User: The target is a putative fimbrial usher from Klebsiella pneumoniae, with this sequence: MSNFWGAVHPTRGAIVRAEYKTAIGHRVLMTLTRPGGKPVPFGAMASLLKSEENASIVGDGGEVLLSGLPQKGTLQVKWGNGQGQETTCRADYIAHKSAGASGLWNATSVCQ

The starting nanobody, numbered sequentially along its chain, is: QVQLVESGGGLVQAGDSLRLSCAASGRAISGRIMGWFRQALGKEREFVAVITGNGGFRYYTDSVKGRFTISRDNAKNTVYLQMNSLKPEDTAVYYCARLQILSGNYFRRAEGYAYWGQGTQVTVSS

Modelled complex:
């Protein structure tokens, strides 16, 4: 039924199978807070710590949709006034599949 | 090498709609944050709209909110700007660009962007 996940990808062969581990990735709706419980600010940039390829922008309530994410990992989040003052924090997350039909995963993490 | 090409501009009457396209070479915009800016004669380039690579964040300058819609088709490596209820004040050259500075609030500022296209003229007569 759910054939969206690249069910046509080749199985093992002479080609290195590791190439397919991250090809799909997860869509994760992340809710990010700061120590003390306030949300990460609107407009902050969020990405995987080691890759800015799929960077996204944090909306209201600390919510950000990231794609191509492993089930668990570390985000780097950056915001500031654009004039040399920048705040950076890191958020470790473990994503869980949501109840919805969209293939969306969810995580809540403290960015510190 | 990133190349962006805008198209879809033209001369229209107030109240009309236009859809602008921003076509990228290869996979140059896959996963990238993309923006539309505009520049009216004698004015500085101003922010219009931004979309994230997965489309999960979209944001508009106040003067176009509710009338313009930014979207993307990642399979075609193309970003769109649907412009409805056009006004003479929307007359400008429209540019697309890719966000390069990945730090907060640069998404609304032209200096955060690179790989500017050549622009497409939109003229709205009363």
């Amino acid at each position: 039924m759910s054939n969206f996940w690249g069910a046509v990808h080749p199985t093992r062969g002479a080609i290195v199978r590791a190439e397919y581990k991250t090809a799909i990735g997860h869509r994760v709706l992340m809710t990010l807070t700061r120590p003390g419980g306030k949300p990460v600010p609107f407009g902050a940039m969020a990405s995987l710590l080691k890759s800015e390829e799929n960077a996204s922008i944090v909306g209201d309530g600390g919510e950000v949709l990231l794609s191509g994410l492993p089930q668990k990992g570390t985000l780097q989040v950056k915001w500031g006034n654009g004039q040399g003052q920048e705040t950076t924090c890191r958020a470790d997350y473990i994503a869980h599949k949501s109840a919805g039909a969209s293939g969306l995963w969810n995580a809540t993490s403290v960015c510190q | 090498q990133v190349q962006l090409v805008e198209s879809g501009g033209g001369l229209v009457q107030a109240g009309d709609s236009l859809r602008l396209s921003c076509a990228a070479s290869g996979r140059a915009i896959s996963g990238r944050i993309m923006g539309w800016f505009r520049q009216a004669l004698g004015k500085e380039r101003e922010f219009v709209a931004v979309i994230t690579g997965n489309g999960g964040f979209r944001y508009y300058t106040d003067s176009v909110k509710g009338r313009f819609t930014i979207s993307r088709d990642n399979a075609k490596n193309t970003v769109y700007l649907q412009m409805n209820s056009l006004k003479p004040e929307d007359t400008a050259v429209y540019y697309c660009a890719r966000l390069q500075i990945l730090s907060g609030n640069y998404f609304r500022r032209a200096e955060g962007y690179a790989y500017w296209g050549q622009g497409t003229q939109v003229t709205v007569s009363s």

All structures and effects on binding here are judgments from computer modelling, not measurements.

What does Phe107Val do to the nanobody?

Advisor: Phe107, in CDR3, packs against the target's Gly43, Met45 and Ile57. The mutation is predicted to be strongly deleterious, leaving no reliable binding mode. Valine is probably too short to cover the hydrophobic patch that the ring spans.

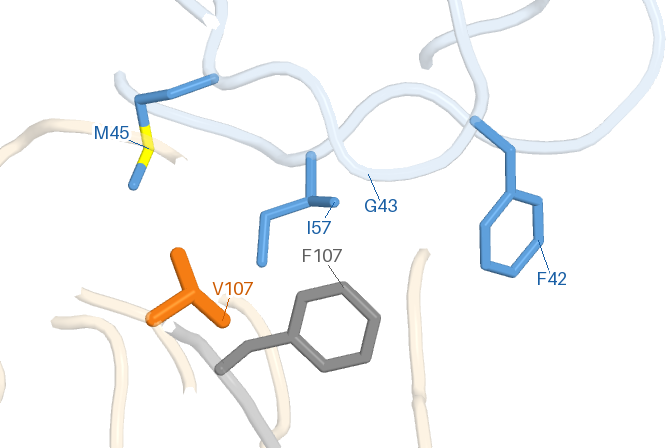
Phe107Val beside target Phe42, Gly43, Met45 and Ile57, with the old side chain gray, the new one orange and target residues blue. Only one of the repeated predictions is pictured each time, with dashes for its possible hydrogen bonds; the text counts only contacts that most of the models share.

User: What about Gly31Asn/Asn54Val?

Advisor: Gly31, in CDR1, grazes target Glu53, Asn54 and Ala55. The nanobody's own Asn54, in CDR2, packs on target Leu65 and hydrogen-bonds to its backbone and to Ser67. The pair is predicted to be highly deleterious, with no convincing placement on the target. Valine's side chain cannot make those hydrogen bonds, though crowding at position 31 could also contribute.

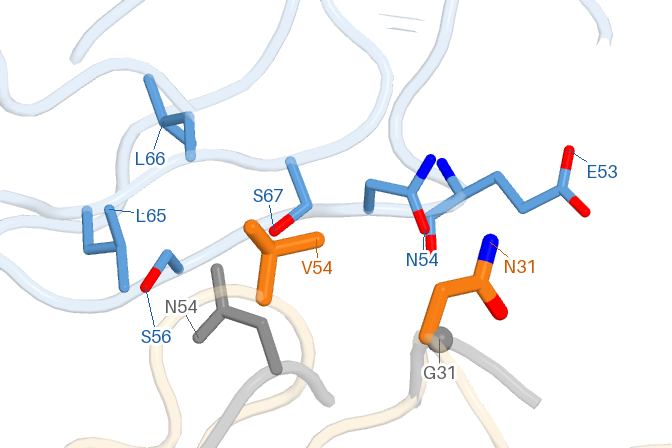
Gly31Asn/Asn54Val overlaid on the baseline pose, near target Glu53, Asn54, Leu65 and Ser67.

User: And Phe57Leu?

Advisor: This CDR2 ring lies against target Phe42, Ile57, Val58 and Gly59. Leucine is predicted to be severely deleterious, and the docking becomes uncertain. Although still hydrophobic, it lacks the broad, flat face that seems to suit this surface.

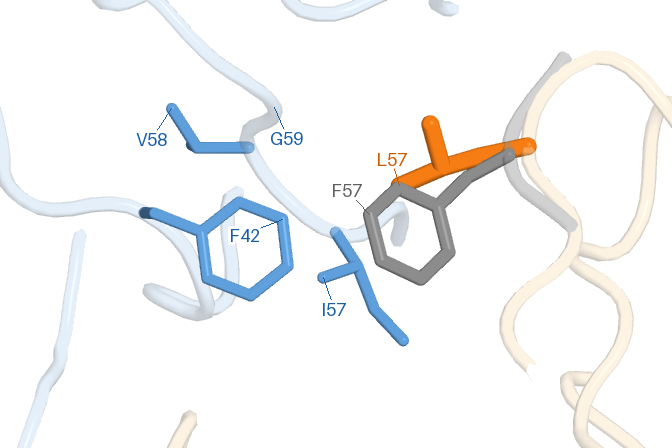
Phe57Leu with target Phe42, Ile57, Val58 and Gly59.

User: How does Tyr106Asp fare?

Advisor: Tyr106, in CDR3, rests on target Gly82. The change is predicted to be neutral, so the baseline stays. Aspartate finds no lasting partner. Nanobody Ile33 gains contact with target Ser56, while nanobody Ser103 loses its hydrogen bond to target Glu86. The tyrosine ring appears dispensable.

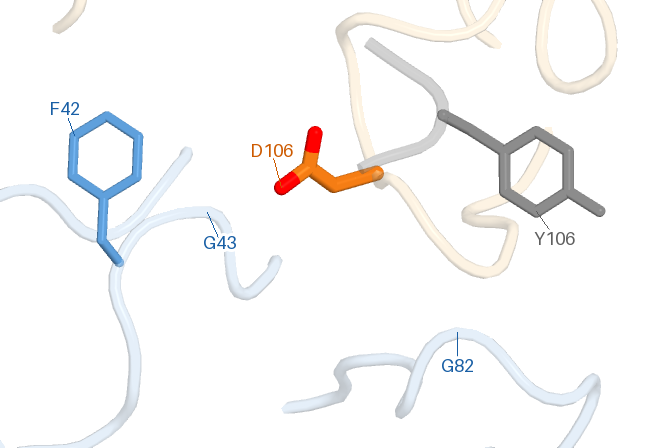
Tyr106Asp near target Phe42, Gly43 and Gly82.

User: What happens with Gly56Leu/Gly104Glu?

Advisor: Gly56, in CDR2, brushes target Leu65, and Gly104, in CDR3, lightly touches target Gly43, Met45, Lys78, Trp79 and Gly80. Together the mutations are predicted to be strongly deleterious, and no dependable complex emerges. Gly104's close surroundings may leave no room for glutamate, but this mutant cannot separate the two effects.

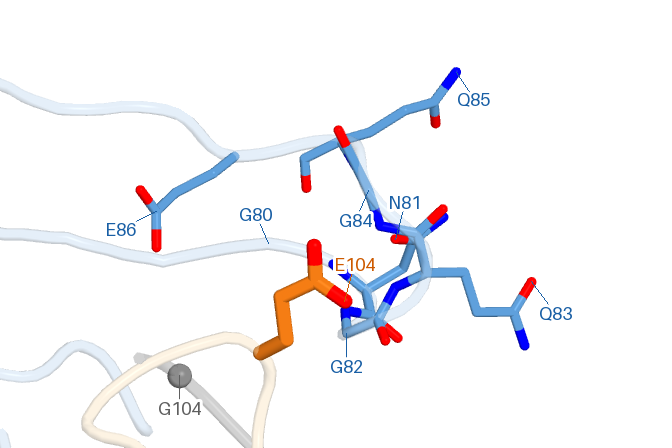
Gly104Glu superimposed on the baseline pose, beside target Gly80, Gly82 and Glu86.

User: And Gly56His by itself?

Advisor: Here the glycine that only skims target Leu65 gains a ring. This is predicted to be beneficial, and the mutant becomes the baseline. His56 packs against Leu65, probably covering hydrophobic surface that glycine leaves exposed.

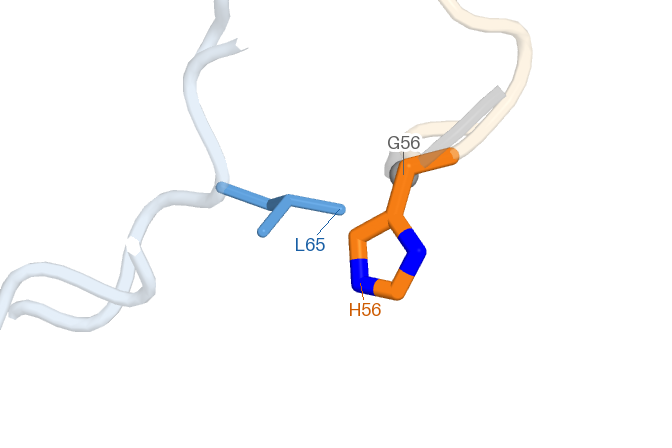
Gly56His next to target Leu65.

User: What does Ile33Thr/Gly104Arg do?

Advisor: In the current baseline, Ile33 of CDR1 packs on target Met45, Ala55 and Ile57, while Gly104 shares a backbone hydrogen bond with target Lys78. The combination is predicted to be highly deleterious, with no credible docking. Threonine may weaken the hydrophobic packing, and arginine may force the closely paired backbones apart.

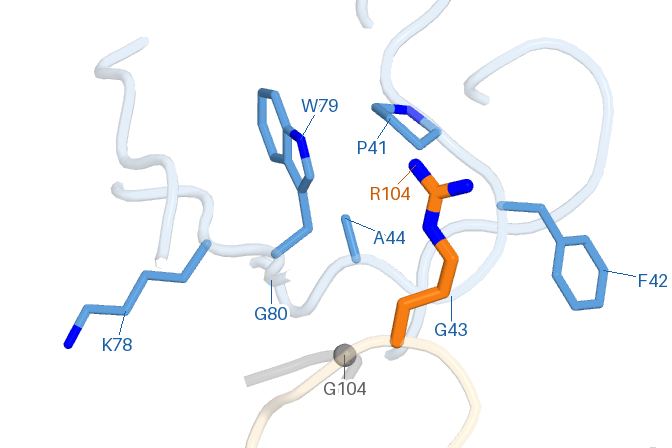
Gly104Arg among target Phe42, Gly43, Lys78, Trp79 and Gly80.

User: What about Ile33Phe/Gly104Phe?

Advisor: These replace the same isoleucine on target Met45, Ala55 and Ile57 and the same glycine beside target Lys78. Again the effect is predicted to be strongly deleterious, and the nanobody has no well-defined position. Both replacements are nonpolar, which suggests a problem of size or shape at one site or both.

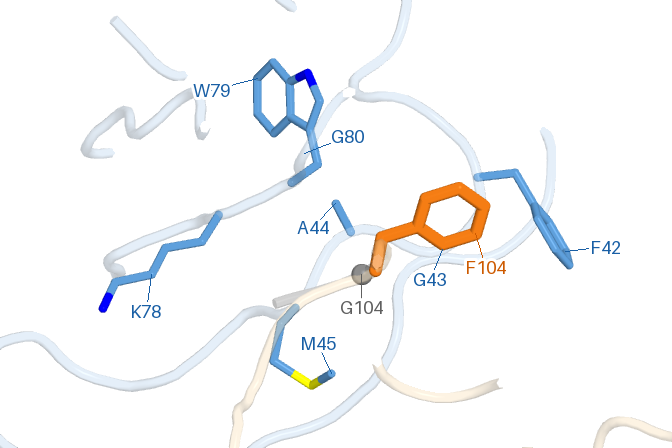
Gly104Phe overlaid on the baseline pose, with target Gly43, Met45, Lys78 and Trp79.

User: How does Phe57Leu behave with His56 beside it?

Advisor: In this background Phe57 contacts target Phe42, Ile57 and Gly59. Leucine is once more predicted to be severely deleterious. The nanobody shifts, and Leu57 only grazes target Ile57. The neighbouring histidine apparently cannot make up for the missing phenyl ring.

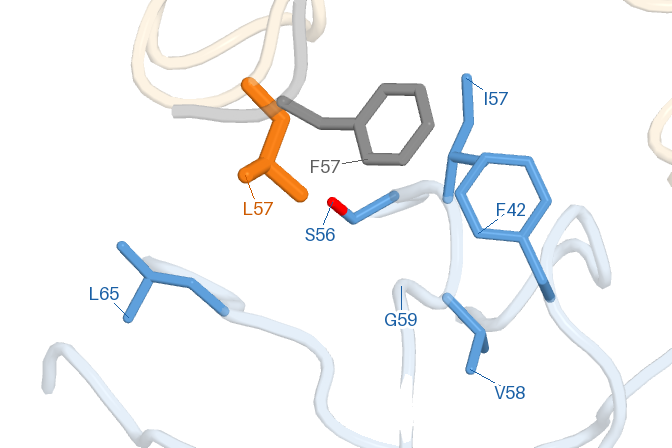
Phe57Leu near target Phe42, Ile57, Gly59 and Leu65.

User: And Tyr106Ile/Ala114Gly?

Advisor: Neither CDR3 residue holds a consistent target contact in this baseline. The pair is predicted to be beneficial and is carried forward. The new residues make no stable contacts either, but nanobody Asn54 regains packing on target Leu65, and nanobody Asn105 forms a backbone hydrogen bond with target Gly43. The loop may settle differently, though neither mutation can be credited alone.

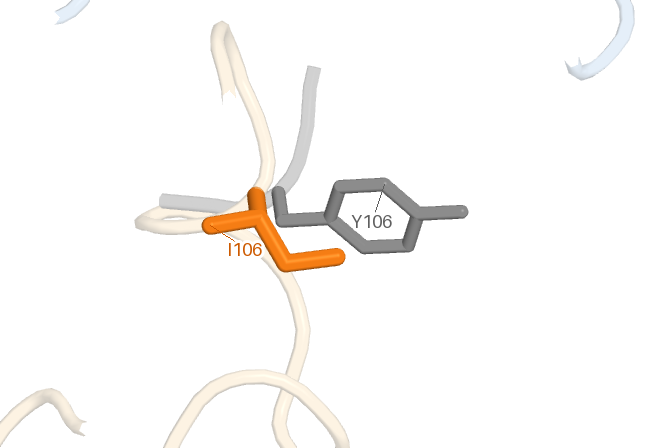
Tyr106Ile, with no target residue close enough to draw.

User: What is the effect of Ile33Phe/Ser103Gly?

Advisor: Ile33 now lies against target Met45, Ala55, Ser56 and Ile57, and Ser103, in CDR3, hydrogen-bonds to target Glu86. This mutant is predicted to be highly deleterious and yields no trustworthy pose. Tyr106Asp loses that hydrogen bond without a predicted cost, so a crowded ring at 33 or a looser CDR3 seems the likelier cause.

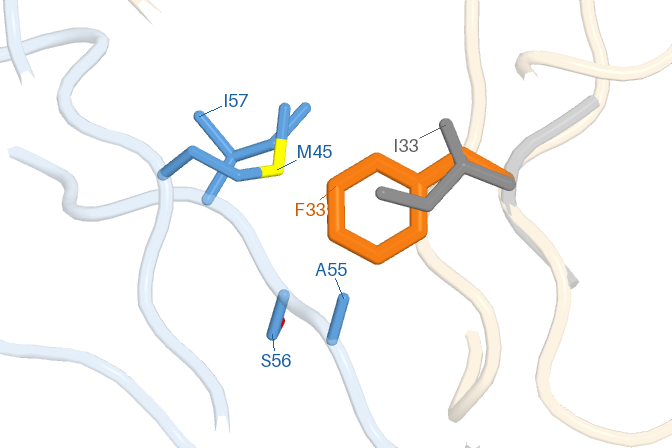
Ile33Phe superimposed on the baseline pose, against target Met45, Ala55, Ser56 and Ile57.

User: How about His56Trp/Ser103Tyr?

Advisor: His56 sits on target Leu65, and Ser103 bonds to target Glu86. The swap is predicted to be deleterious, though less so than the previous one. Trp56 reaches target Leu29, Glu63, Val64 and Leu65, while Tyr103 packs on Glu86 without the hydrogen bond. Nanobody Ile33 loses target Met45, so the larger rings may gain their contacts at the expense of the central fit.

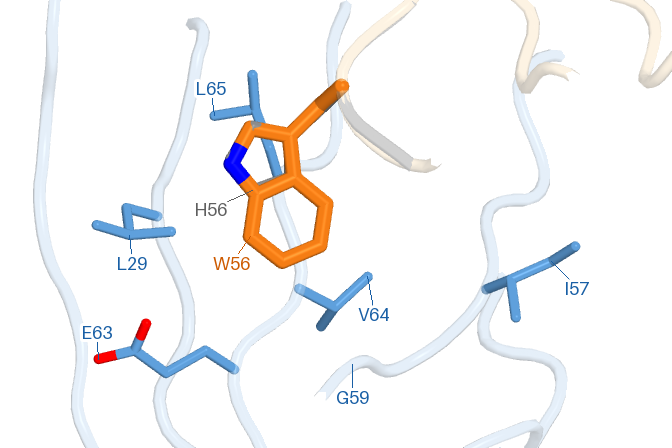
His56Trp with target Leu29, Glu63, Val64 and Leu65.

User: What does Ala110Pro do?

Advisor: Ala110, in CDR3, has no regular contact with the target. Proline is predicted to be neutral and is not kept. It finds no partner either, and the loop seems to tolerate a stiffer backbone here.

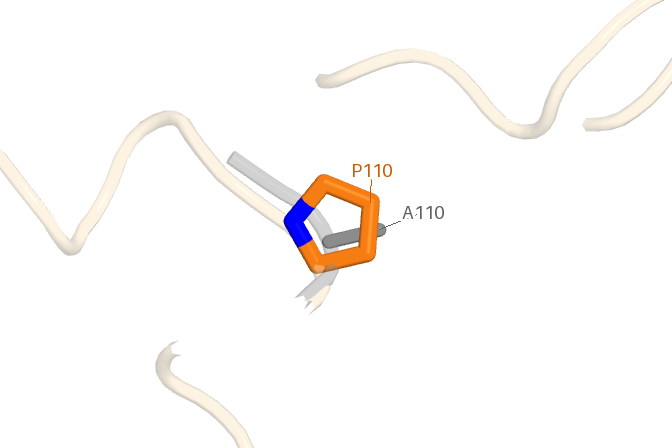
Ala110Pro, with no target residue near enough to show.

User: And Ser103Met/Arg108Phe?

Advisor: Ser103 hydrogen-bonds to target Glu86, while Arg108, also in CDR3, just brushes target Phe42. The mutant is predicted to be strongly deleterious. Met103 packs on Glu86, Phe108 makes no lasting contact, and the nanobody moves, separating its Thr52 from target Ser56 and its Asn54 from target Leu65. Either mutation might reshape CDR3 enough to disturb the seating of CDR2.

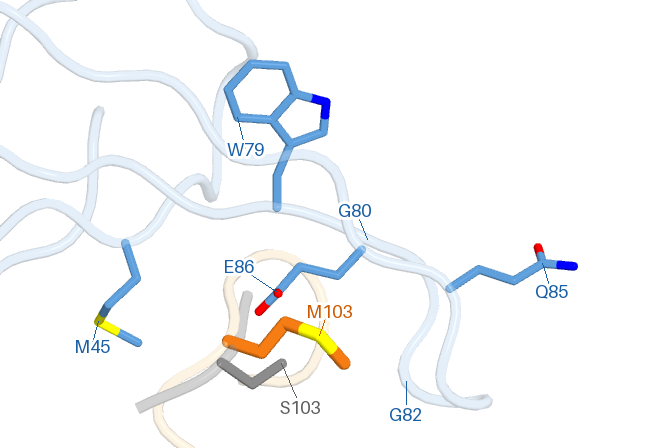
Ser103Met near target Met45, Trp79, Gly80 and Glu86.

User: What about Gly31Ser/Phe57Trp?

Advisor: Gly31 lightly touches target Glu53, and Phe57 covers target Phe42, Ile57, Val58 and Gly59. These changes are predicted to be severely deleterious, with no reliable arrangement of the complex. Tryptophan may be too large for a site that suits phenylalanine, although losing glycine at 31 could matter too.

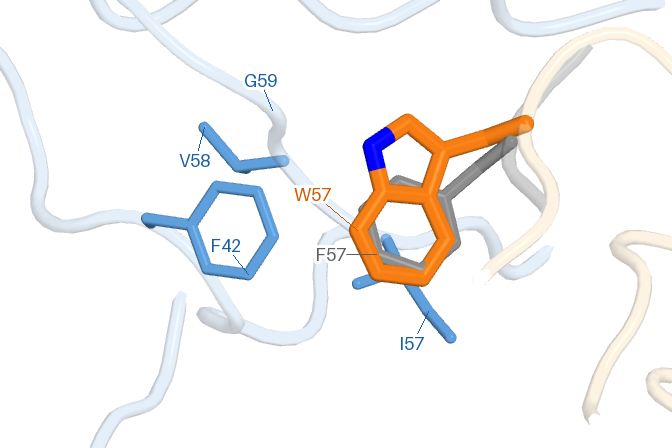
Phe57Trp overlaid on the baseline pose, with target Phe42, Ile57, Val58 and Gly59.

User: How does Ile33Leu/Gly104Asn fare?

Advisor: Ile33 packs on target Met45, Ala55, Ser56 and Ile57. Gly104 skims target Gly43 to Met45, Lys78 to Gly80, and Glu86. The pair is predicted to be highly deleterious, leaving the docking unresolved. Glutamate, arginine, phenylalanine and asparagine at 104 all share this result, suggesting little room for a side chain, but each comes with a second mutation.

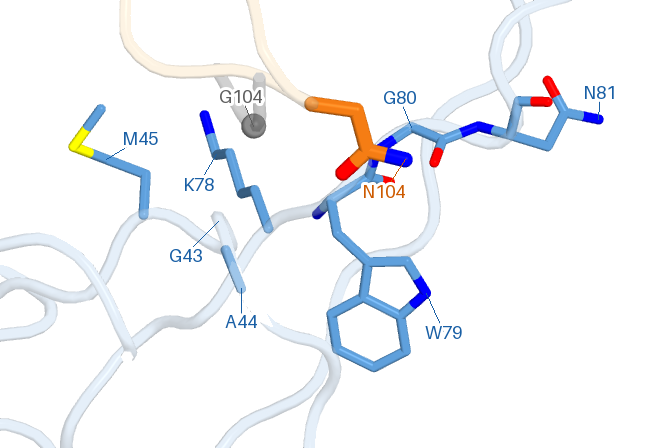
Gly104Asn superimposed on the baseline pose, among target Gly43, Met45, Lys78, Trp79 and Gly80.

User: And Leu102Ala?

Advisor: Leu102, in CDR3, packs against target Met45, Glu52 and Ala55. Shortening it is predicted to be strongly deleterious. Alanine makes only glancing contacts with target Met45, Glu52, Lys78 and Glu86, so leucine's bulk probably fills space or supports the loop here.

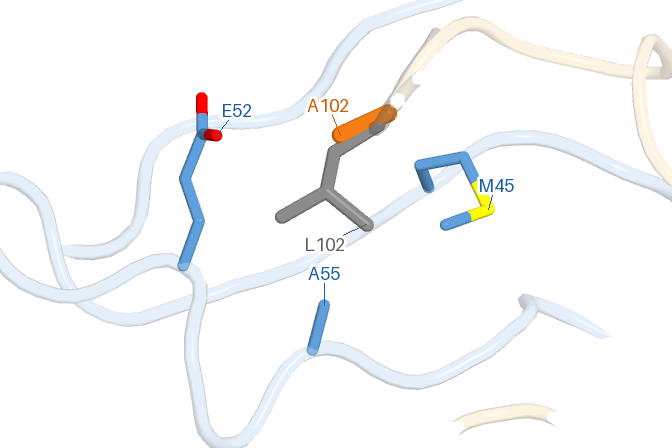
Leu102Ala beside target Met45, Glu52 and Ala55.

User: What happens with Ser103Lys/Asn105Val?

Advisor: Ser103 hydrogen-bonds to target Glu86, and Asn105, also in CDR3, pairs its backbone with that of target Gly43. The mutant is predicted to be beneficial and becomes the baseline. Lys103 has no steady partner, whereas Val105 packs on target Lys78, Trp79 and Glu86.

Elsewhere, nanobody Arg32 and Ile101 engage target Glu52, the latter through a backbone hydrogen bond, and nanobody Ile106 reaches target Gly80. Nanobody Ile33 and Leu102 lose target Met45, and nanobody Asn54 stops packing on target Leu65. A reseated CDR3 plausibly explains the net gain, but the two mutations' shares are unknown.

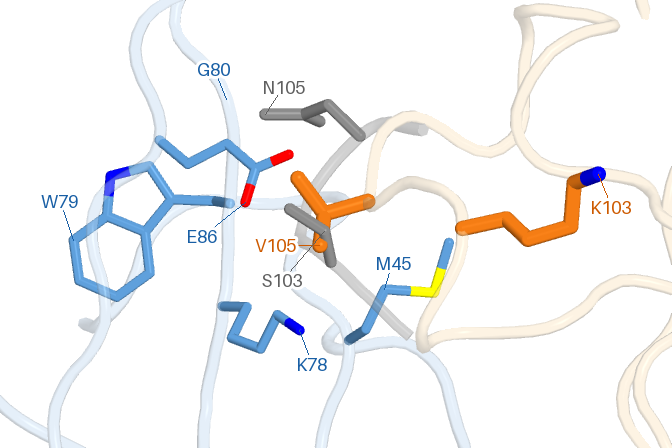
Ser103Lys/Asn105Val, with the previous nanobody overlaid on the new pose, near target Met45, Lys78, Trp79, Gly80 and Glu86.

User: Which design is best overall?

Advisor: The best carries Gly56His/Ser103Lys/Asn105Val/Tyr106Ile/Ala114Gly. It has a confidently modelled interface and is predicted to bind far better than the starting nanobody. Its sequence is: QVQLVESGGGLVQAGDSLRLSCAASGRAISGRIMGWFRQALGKEREFVAVITGNGHFRYYTDSVKGRFTISRDNAKNTVYLQMNSLKPEDTAVYYCARLQILKGVIFRRAEGYGYWGQGTQVTVSS

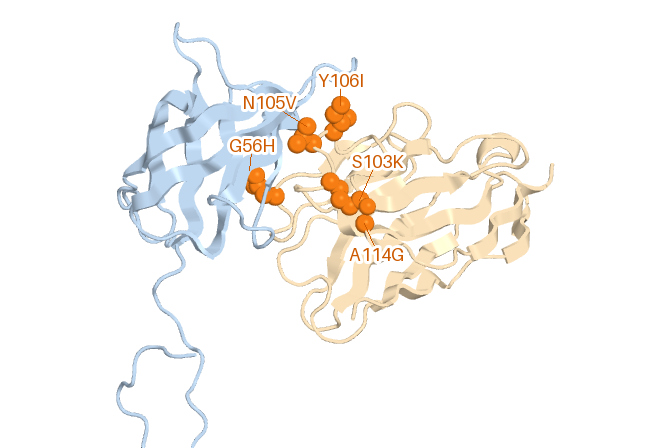
The whole final complex, with the target pale blue, the nanobody pale orange and side chains that differ from the start as orange spheres.

User: What does this target want from a binder?

Advisor: The predictions favor close hydrophobic packing over the target's Phe42, Met45 and Ile57. The clearest evidence is for nanobody Phe57, Phe107 and Leu102, each costly to shrink on its own. Around that centre, they favor histidine at nanobody position 56 against target Leu65, and a CDR3 that meets target Glu52 and Lys78 to Gly80, with a compact valine at 105 accompanied by Lys103.

Evidence from paired mutations, which is less certain, supports keeping the nanobody's Ile33 for hydrophobic fit, its Asn54 for hydrogen bonds to target Leu65 and Ser67, and its Gly31 and Gly104 for close approach. Nanobody positions 106 and 110 look more tolerant, and the hydrogen bond from position 103 to target Glu86 appears dispensable. The predictions argue against trimming the central hydrophobic side chains, filling those two glycine positions, or assuming that a bigger ring with more contacts makes a better fit.